The starting design is a 64-residue minibinder that lays its second strand along a strand of the target, acyl-coenzyme A thioesterase THEM4, and rests its helix on the neighbouring surface. Every structure and binding outcome here is computed rather than measured.

Starting binder: RLSIRRVRAEYRADPDRGVSVTITFDYEDRDDGGLSPRELRRRQIFHILLYFSAYHHFAAAYFQ

Target: MRELPHTRCCFVCGESNPIGLNLRFETDGRKVQTRFVARAEHAGFKQTVHGGLIATLLDEIMVWACAVQTKRFAFCAELNVRFVHPLRPKEVVIAAGELAENRGDRIFDARAELRDQTGRLLASATGKYLPIKEGDTADMATDFVGDARWVFETTEGAKG

Predicted structure:
């Protein structure tokens, strides 16, 4: 597994976001995963981590799963999340996602799951993603800490 | 640049399958008033957090 780049300010992966999750994602070129341990401040009713945090995490991992396979950033067009069991603070869970289908580079279908360390499913997600225009990728690259070119690089006319 | 024209959310609770939420983003391409990719992503995250917050009311019925 290789660590994916992260941004400065993103709610999920940003190193400088004071209310963010500060997560780091890793990939083998197809799957993307991250380890998540929620803090007490992430909980709502009855020590249950807010579903919005789980959904945001699963959306982000699916965006990365599309990127590692297609070299494209994509915007979410549809996000479905099914909540099966509650997540408690201080529990270690693994989120994993992958590209399920590339529909002619116009729509990317992805899926993701959140599981505890025994393999029990806590939540699952599917998403449909629309790739951004190539020029906009360069603008987004400036938000990353370090070099993101190995994930999003499209080399044109550089070959001799 | 893209803008978000509409956001829809659909909630479904099923005793056998748990609670499901679907959000759909409709986009339009605008010459003015559109959002940079950074701004668009921030707004998507806000909407995801907002609409999934209602999940807590439904989840209490299924996780107790």
């Amino acid at each position: 597994m290789r660590e994916l780049p992260h941004t400065r300010c993103c709610f999920v992966c940003g190193e400088s976001n004071p209310i963010g999750l500060n997560l780091r994602f890793e990939t083998d070129g197809r799957k993307v995963q991250t380890r998540f341990v929620a803090r007490a401040e992430h909980a709502g009713f009855k020590q249950t981590v807010h579903g919005g945090l789980i959904a945001t995490l699963l959306d982000e991992i699916m965006v990365w799963a599309c990127a590692v396979q297609t070299k494209r950033f994509a915007f979410c067009a549809e996000l479905n999340v099914r909540f099966v069991h509650p997540l408690r603070p201080k529990e270690v869970v693994i989120a994993a996602g992958e590209l399920a289908e590339n529909r002619g580079d116009r729509i990317f279908d992805a899926r993701a799951e959140l599981r505890d360390q025994t393999g029990r499913l806590l939540a699952s997600a599917t998403g449909k993603y629309l790739p951004i225009k190539e020029g906009d990728t360069a603008d987004m690259a400036t938000d990353f800490v370090g070099d993101a070119r190995w994930v999003f690089e499209t080399t044109e006319g550089a070959k001799g | 640049r893209l803008s978000i024209r509409r956001v829809r959310a659909e909630y479904r609770a099923d005793p056998d399958r748990g609670v499901s939420v679907t959000i759909t983003f409709d986009y339009e391409d605008r010459d003015d008033g559109g959002l940079s990719p950074r701004e668009l992503r921030r707004r998507q995250i806000f909407h995801i957090l907002l609409y999934f917050s209602a999940y807590h009311h439904f989840a209490a019925a299924y996780f107790q």

The binder's V19, V21, I23 and F25 pair backbone to backbone with the target's F83, V81, L79 and A77. From the binder's helix, I48 and F52 cover a largely nonpolar patch, while R41 meets the target's acidic D59 and E60. Each step makes replacements in the incumbent, the best binder so far.

## Step 1

With R to E at position 17 and F to L at position 63, is predicted binding stronger or weaker? Neither; it is about equal, and the incumbent stays.

Binder position 17 no longer puts a positive charge beside target R82, and keeps its backbone hydrogen bond there. Near the helix end, the leucine only grazes target F83 and P86. Removing the apparent repulsion brings no net gain.

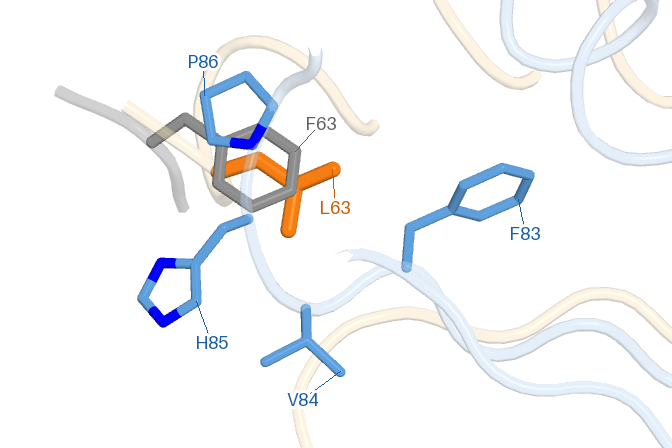
F to L at position 63 near target F83 to P86, with the old side chain gray, the new one orange and the target blue. Throughout, dashed lines are the polar contacts of just the one model drawn; a bond that most other predictions lack is treated as absent in the text.

## Step 2

If the binder carried V to K at position 21, I to F at 23, L to Y at 40 and L to S at 49, would predicted binding strengthen? No, it would weaken greatly.

The variant cannot be placed reliably, so its contacts are unknown. Charging the paired strand and removing a leucine that covered target G52 and L53 are plausible costs.

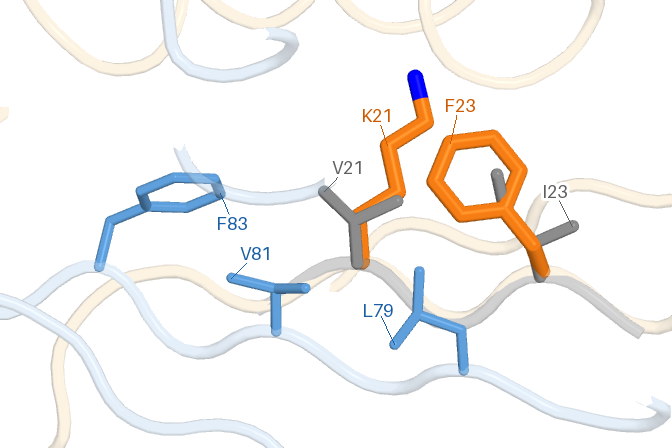
V to K at position 21 and I to F at 23, with target L79, V81 and F83.

## Step 3

Does S to T at position 20, with I to L at 23, weaken or strengthen modelled binding? It strengthens it, and both replacements carry forward.

Binder L23 keeps the backbone pairing with target L79, while T20 gives up serine's hydrogen bond to target N80. Farther away, binder R38 gains a salt bridge to target D139. The local contacts do not explain the gain.

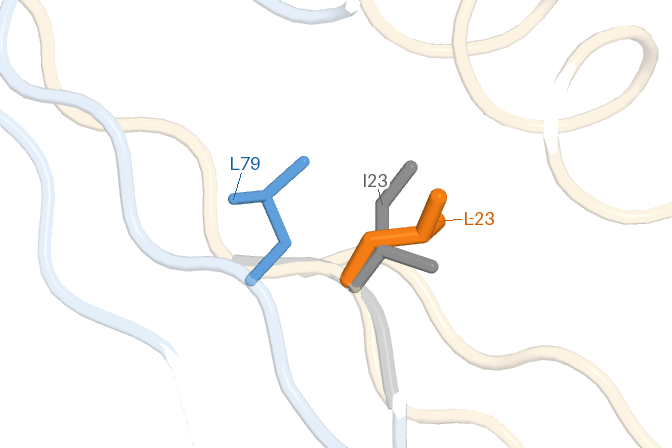
I to L at position 23, beside target L79.

## Step 4

Would S to T at position 36 and F to W at 63 hurt the binder's grip? No, it is predicted to hold steady, and neither is kept.

The incumbent's F63 now lies against target V84, H85 and P86. Tryptophan trades H85 for F83 and hydrogen bonds to the V84 backbone, but binder R38 loses its bridge to target D139, perhaps offsetting that.

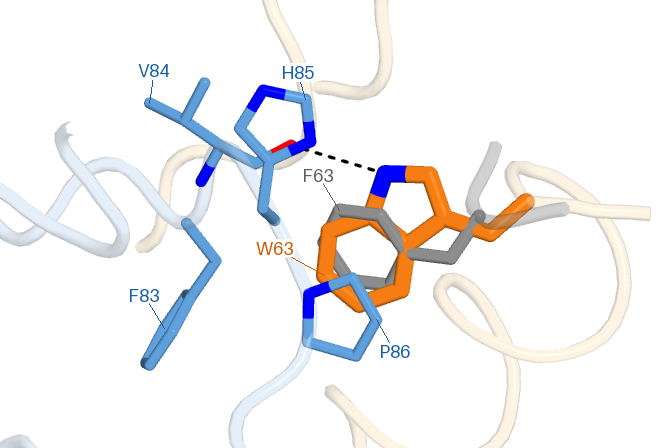
F to W at position 63, with target F83 to P86.

## Step 5

Take L to F at position 2, T to G at 20, F to R at 25 and S to N at 36: stronger or weaker? Predicted binding is far weaker.

Binder R25 keeps the backbone pairing but loses the ring's contact with target C76 and A77. Flexible glycine may also destabilize the strand, so the blame cannot be assigned to one replacement.

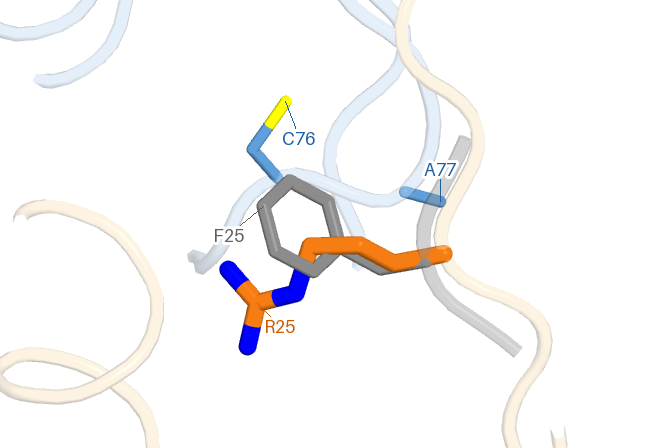
F to R at position 25, beside target C76 and A77.

## Step 6

Would L to Y at position 23 and I to Q at 48 tighten binding? No, it is predicted to weaken instead.

Binder I48 sits against target A55, T56, D59 and L79; glutamine offers only a hydrogen bond to T56. Binder Y23 gains contact with target L79 as binder F52 loses it. A polar bond seems poor compensation for disturbed nonpolar packing.

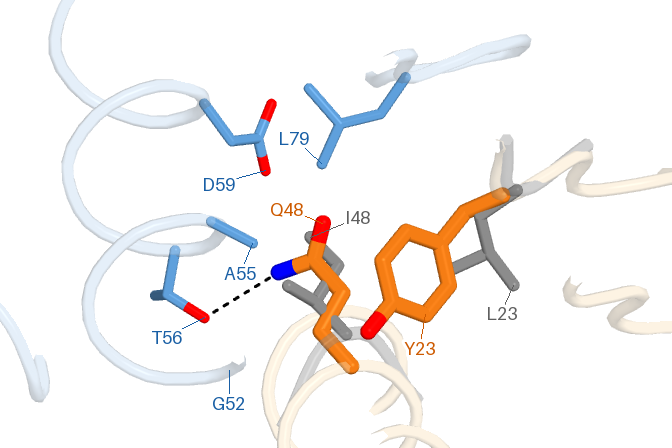
I to Q at position 48 and L to Y at 23, with target A55, T56, D59 and L79.

## Step 7

Does L to F at position 2, with Q to R at 44, weaken or strengthen computed binding? It weakens it.

Binder position 2 still touches target F75. The arginine bridges to target D59 and E60, but glutamine's hydrogen bond to the target C76 backbone disappears, as does binder R41's bridge to D59. The arginines may be competing for one acidic patch.

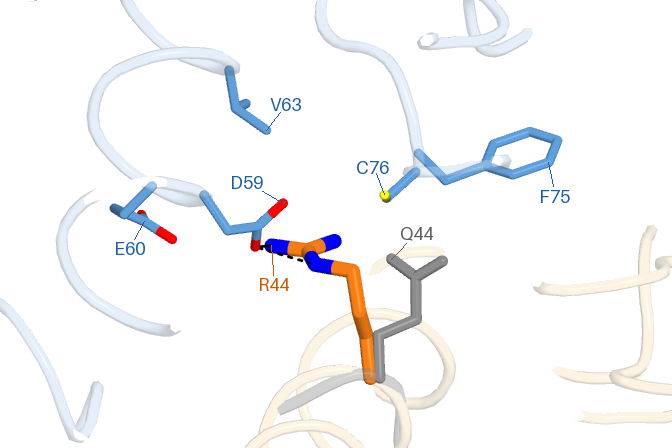
Q to R at position 44, with target D59, E60 and C76.

## Step 8

Would T to W at position 20, L to K at 23, R to H at 38 and S to N at 53 hurt the modelled grip? Yes, severely.

Binder position 38 loses its salt bridges to target D139 and D143, and lysine brings charge near the target's nonpolar L79. Either could outweigh the tryptophan's contact with target R82 and the asparagine's hydrogen bond to target H50.

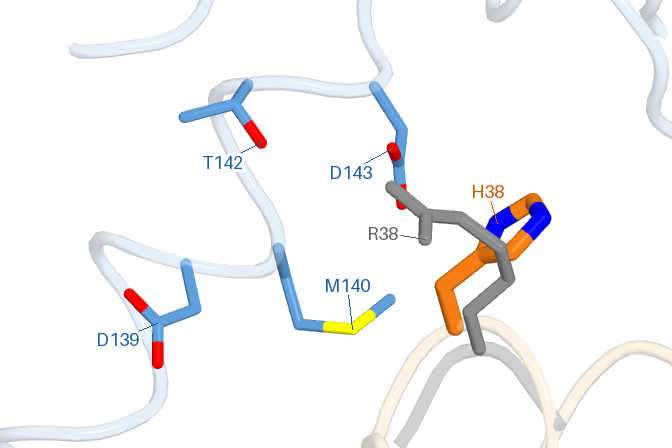
R to H at position 38, with target D139, T142 and D143.

## Step 9

Which word fits predicted binding after D to E at position 31, S to T at 36 and F to W at 63: stronger or weaker? Neither; the incumbent stands.

None of the new side chains holds a lasting contact with the target. Even losing the ring's contact with target V84 to P86 costs little, suggesting that this patch is secondary.

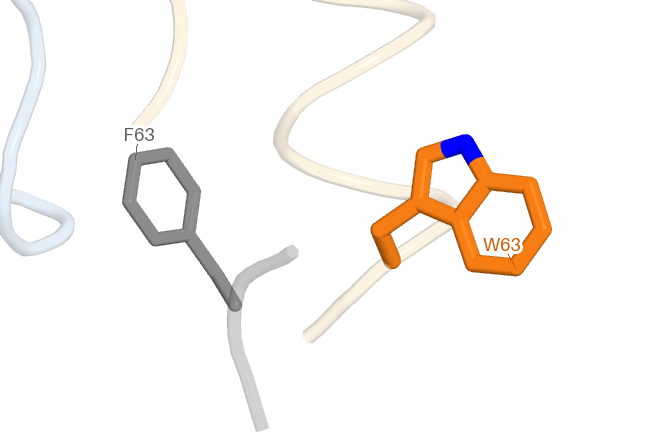
F to W at position 63, with the old binder overlaid on the new pose and no target residue near enough to draw.

## Step 10

If the binder carried L to F at position 40, F to Y at 52 and F to V at 63, would it bind more strongly? No, predicted binding stays about the same, and nothing is kept.

Binder F40 still covers target F75. The tyrosine preserves contact with target A55, L79, V81 and F83 and adds a hydrogen bond to the L79 backbone, while the smaller valine merely brushes target V84. Gains and losses may cancel.

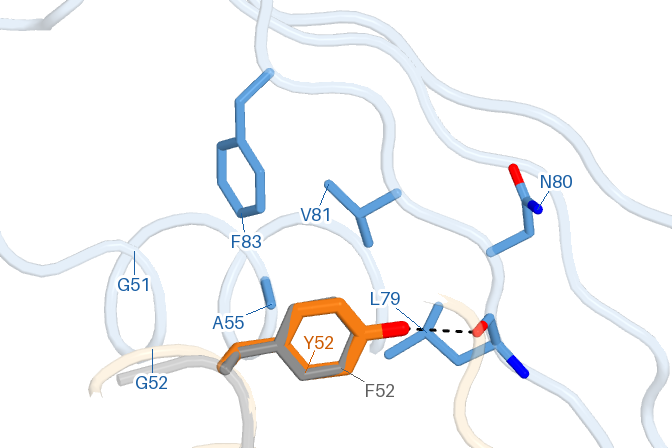
F to Y at position 52, with target A55, L79, V81 and F83.

## Step 11

Do V to I at position 19, S to T at 36 and Y to F at 62 weaken or strengthen predicted binding? They strengthen it, giving a new incumbent.

Their own contacts hardly change: binder I19 still pairs with target F83, and binder F62 stays off the interface. Elsewhere, binder Y55 and H56 gain contact with target T48 and G44, so the helix may settle better.

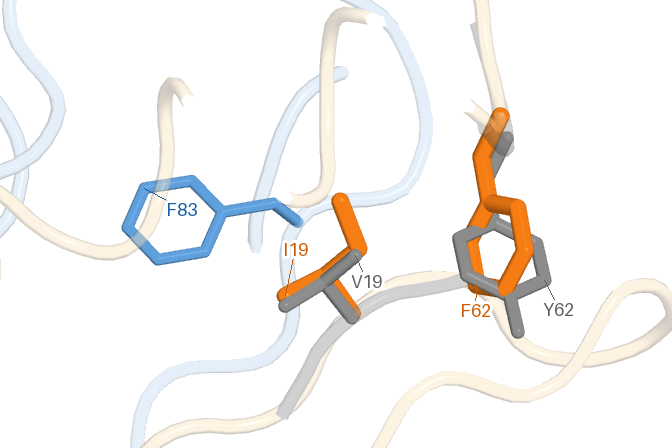
V to I at position 19 and Y to F at 62, with target F83.

## Step 12

Would T to Q at position 20, P to L at 37 and Y to F at 55 hurt the grip? Yes, computed binding weakens.

The leucine reaches target I132 but loses proline's contacts with target F75 and D136. Without its hydroxyl, binder position 55 keeps target F83 but loses T48 and G51. Glutamine's contact with target N80 apparently cannot compensate.

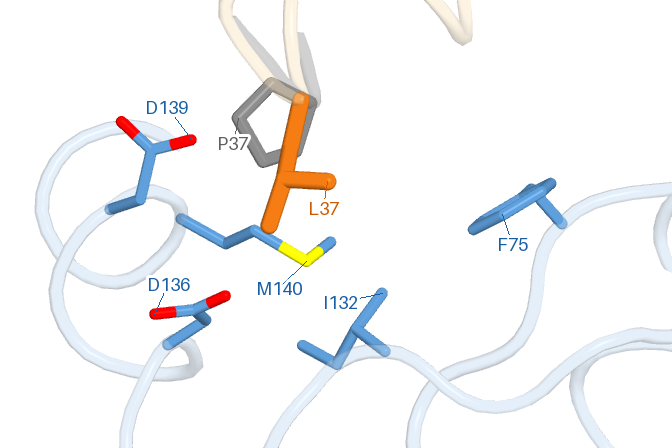
P to L at position 37, with target F75, I132, D136 and M140.

## Step 13

With L to M at position 2 and I to N at 45, is modelled binding stronger or weaker? About equal, so the incumbent remains.

Methionine still touches target F75. Asparagine surrenders isoleucine's close fit against target F11 and T56, which suggests that binder position 45 bears little load.

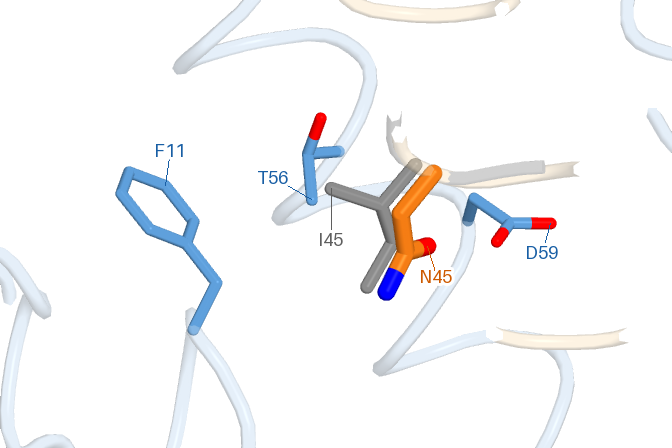
I to N at position 45, with target F11, T56 and D59.

## Step 14

Would R to N at position 17, I to V at 19 and T to S at 20 strengthen binding? No, it is expected to weaken.

The backbone bonds to target R82 and F83 survive, but binder Y55 leaves target T48 and binder F63 leaves target P86. The T48 contact arrived alongside binder I19, hinting that the larger side chain supports the helix.

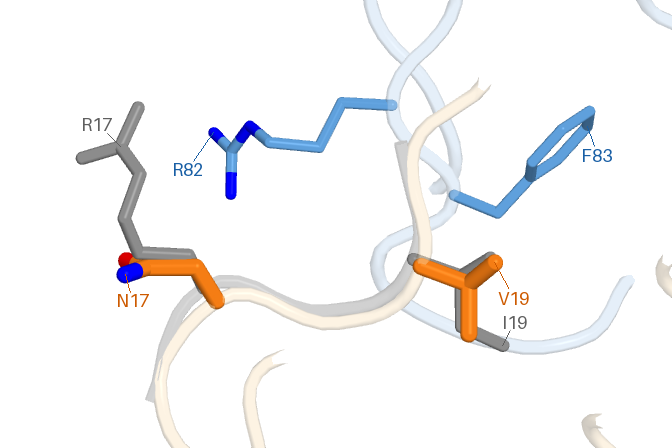
I to V at position 19 and R to N at 17, with target R82 and F83.

## Step 15

Do R to G at position 17, T to S at 20 and Y to F at 55 weaken or strengthen predicted binding? They weaken it.

Glycine keeps the backbone bond to target R82, but binder F55 loses tyrosine's hold on target T48, G51 and F83. Both variants lacking this hydroxyl fare worse, although neither isolates it.

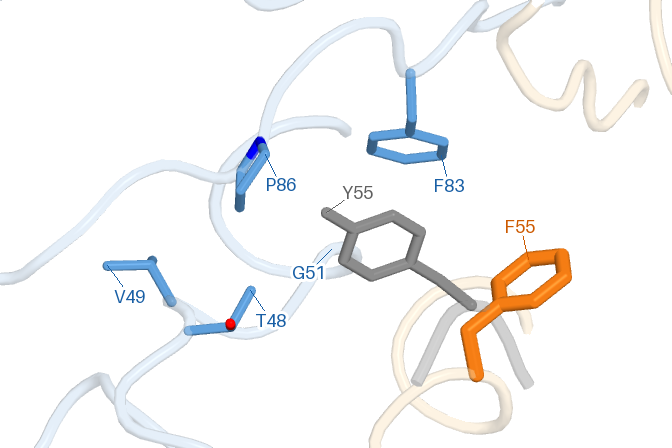
Y to F at position 55, with target T48, G51 and F83.

## Step 16

Would D to E at position 16, Q to V at 44, Y to E at 51 and F to W at 63 hurt the grip? No, predicted binding improves, and all four carry forward.

Tryptophan adds target F83 to the ring's contacts with V84, H85 and P86, and binder I19 now touches F83 too. The valine loses glutamine's bond to target C76, and neither glutamate engages the target. Tryptophan brought no gain in earlier combinations, so it cannot take sole credit.

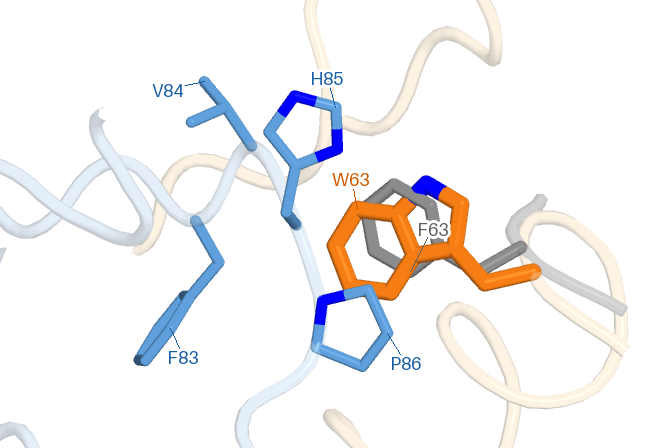
F to W at position 63, beside target F83 to P86.

## Step 17

Consider I to V at position 19, L to I at 23 and P to L at 37: stronger or weaker? Modelled binding is much weaker.

The strand pairing holds, but the valine loses side-chain contact with target F83, and binder Y55 again leaves target T48. The isoleucine and leucine actually gain contact, with target L79 and I132 respectively, so contacts explain the size of the drop poorly. Proline may help shape the start of the helix.

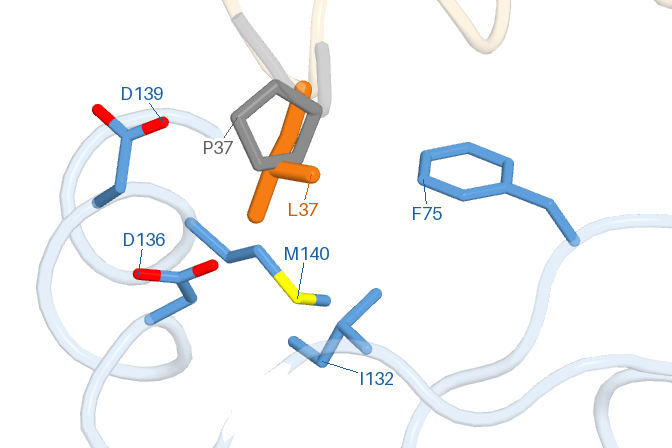
P to L at position 37, with target F75, I132, D136, D139 and M140.

## Step 18

If the binder carried D to E at position 29, R to E at 43 and W to F at 63, would predicted binding strengthen? No, it would fall sharply.

No dependable arrangement emerges. In the incumbent, D29 bridges to target K133, W63 covers target F83 to P86, and R43 has no stable target partner. Phenylalanine served at 63 earlier, so suspicion leans toward the longer acid or the charge reversal.

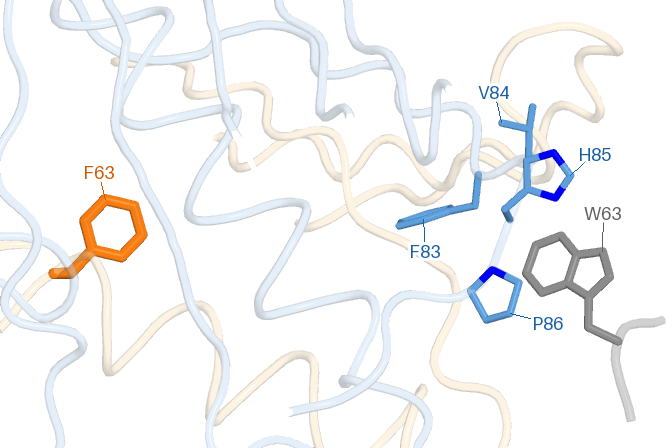
W to F at position 63, with the variant overlaid on the incumbent's pose beside target F83 to P86.

## Step 19

Does R to S at position 17, with F to D at 52, weaken or strengthen computed binding? It weakens it greatly.

Serine retains the backbone bond to target R82. Aspartate loses all of the ring's contacts with target G51, G52, A55, L79, V81 and F83. A small charged group facing this nonpolar surface is the likely cause.

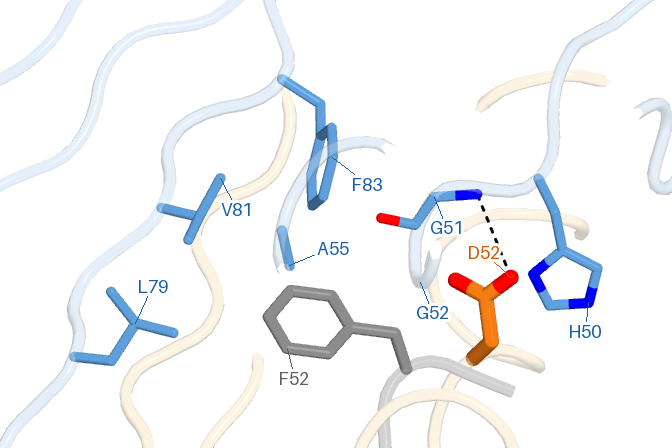
F to D at position 52, with target A55, L79, V81 and F83.

## What the target asks for

The best design is the incumbent from step 16, predicted to bind far better than the start. It combines the replacements of steps 3, 11 and 16.

Final binder: RLSIRRVRAEYRADPERGITVTLTFDYEDRDDGGLTPRELRRRVIFHILLEFSAYHHFAAAFWQ

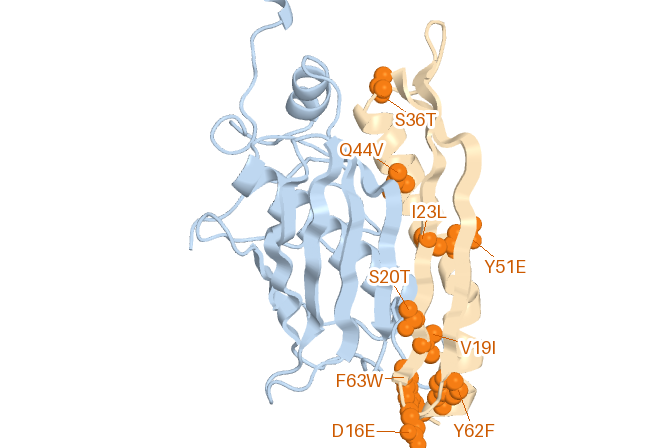
The final complex, with the target pale blue, the binder pale orange and side chains that differ from the start as orange spheres.

The predictions favor a binder strand whose positions 19, 21, 23 and 25 pair with the target from F83 to A77 and carry nonpolar side chains, here I19, V21, L23 and F25. On the binder's helix they favor nonpolar I48 and an aromatic ring at 52 over target A55 and L79, tyrosine at 55 near target T48 and F83, and proline at 37 by target F75 and M140. Complementary charges complete the site: binder R41 faces target D59 and E60, binder R38 lies by target D139 and D143, and binder D29 meets target K133. Binder positions 45 and 63 appear more forgiving.

Because the replacements came in groups, these preferences are inferences. Within that limit, the predictions favor avoiding positive charges at binder positions 21, 23 and 25, a polar residue at 48, an acid at 52, and an extra arginine at 44.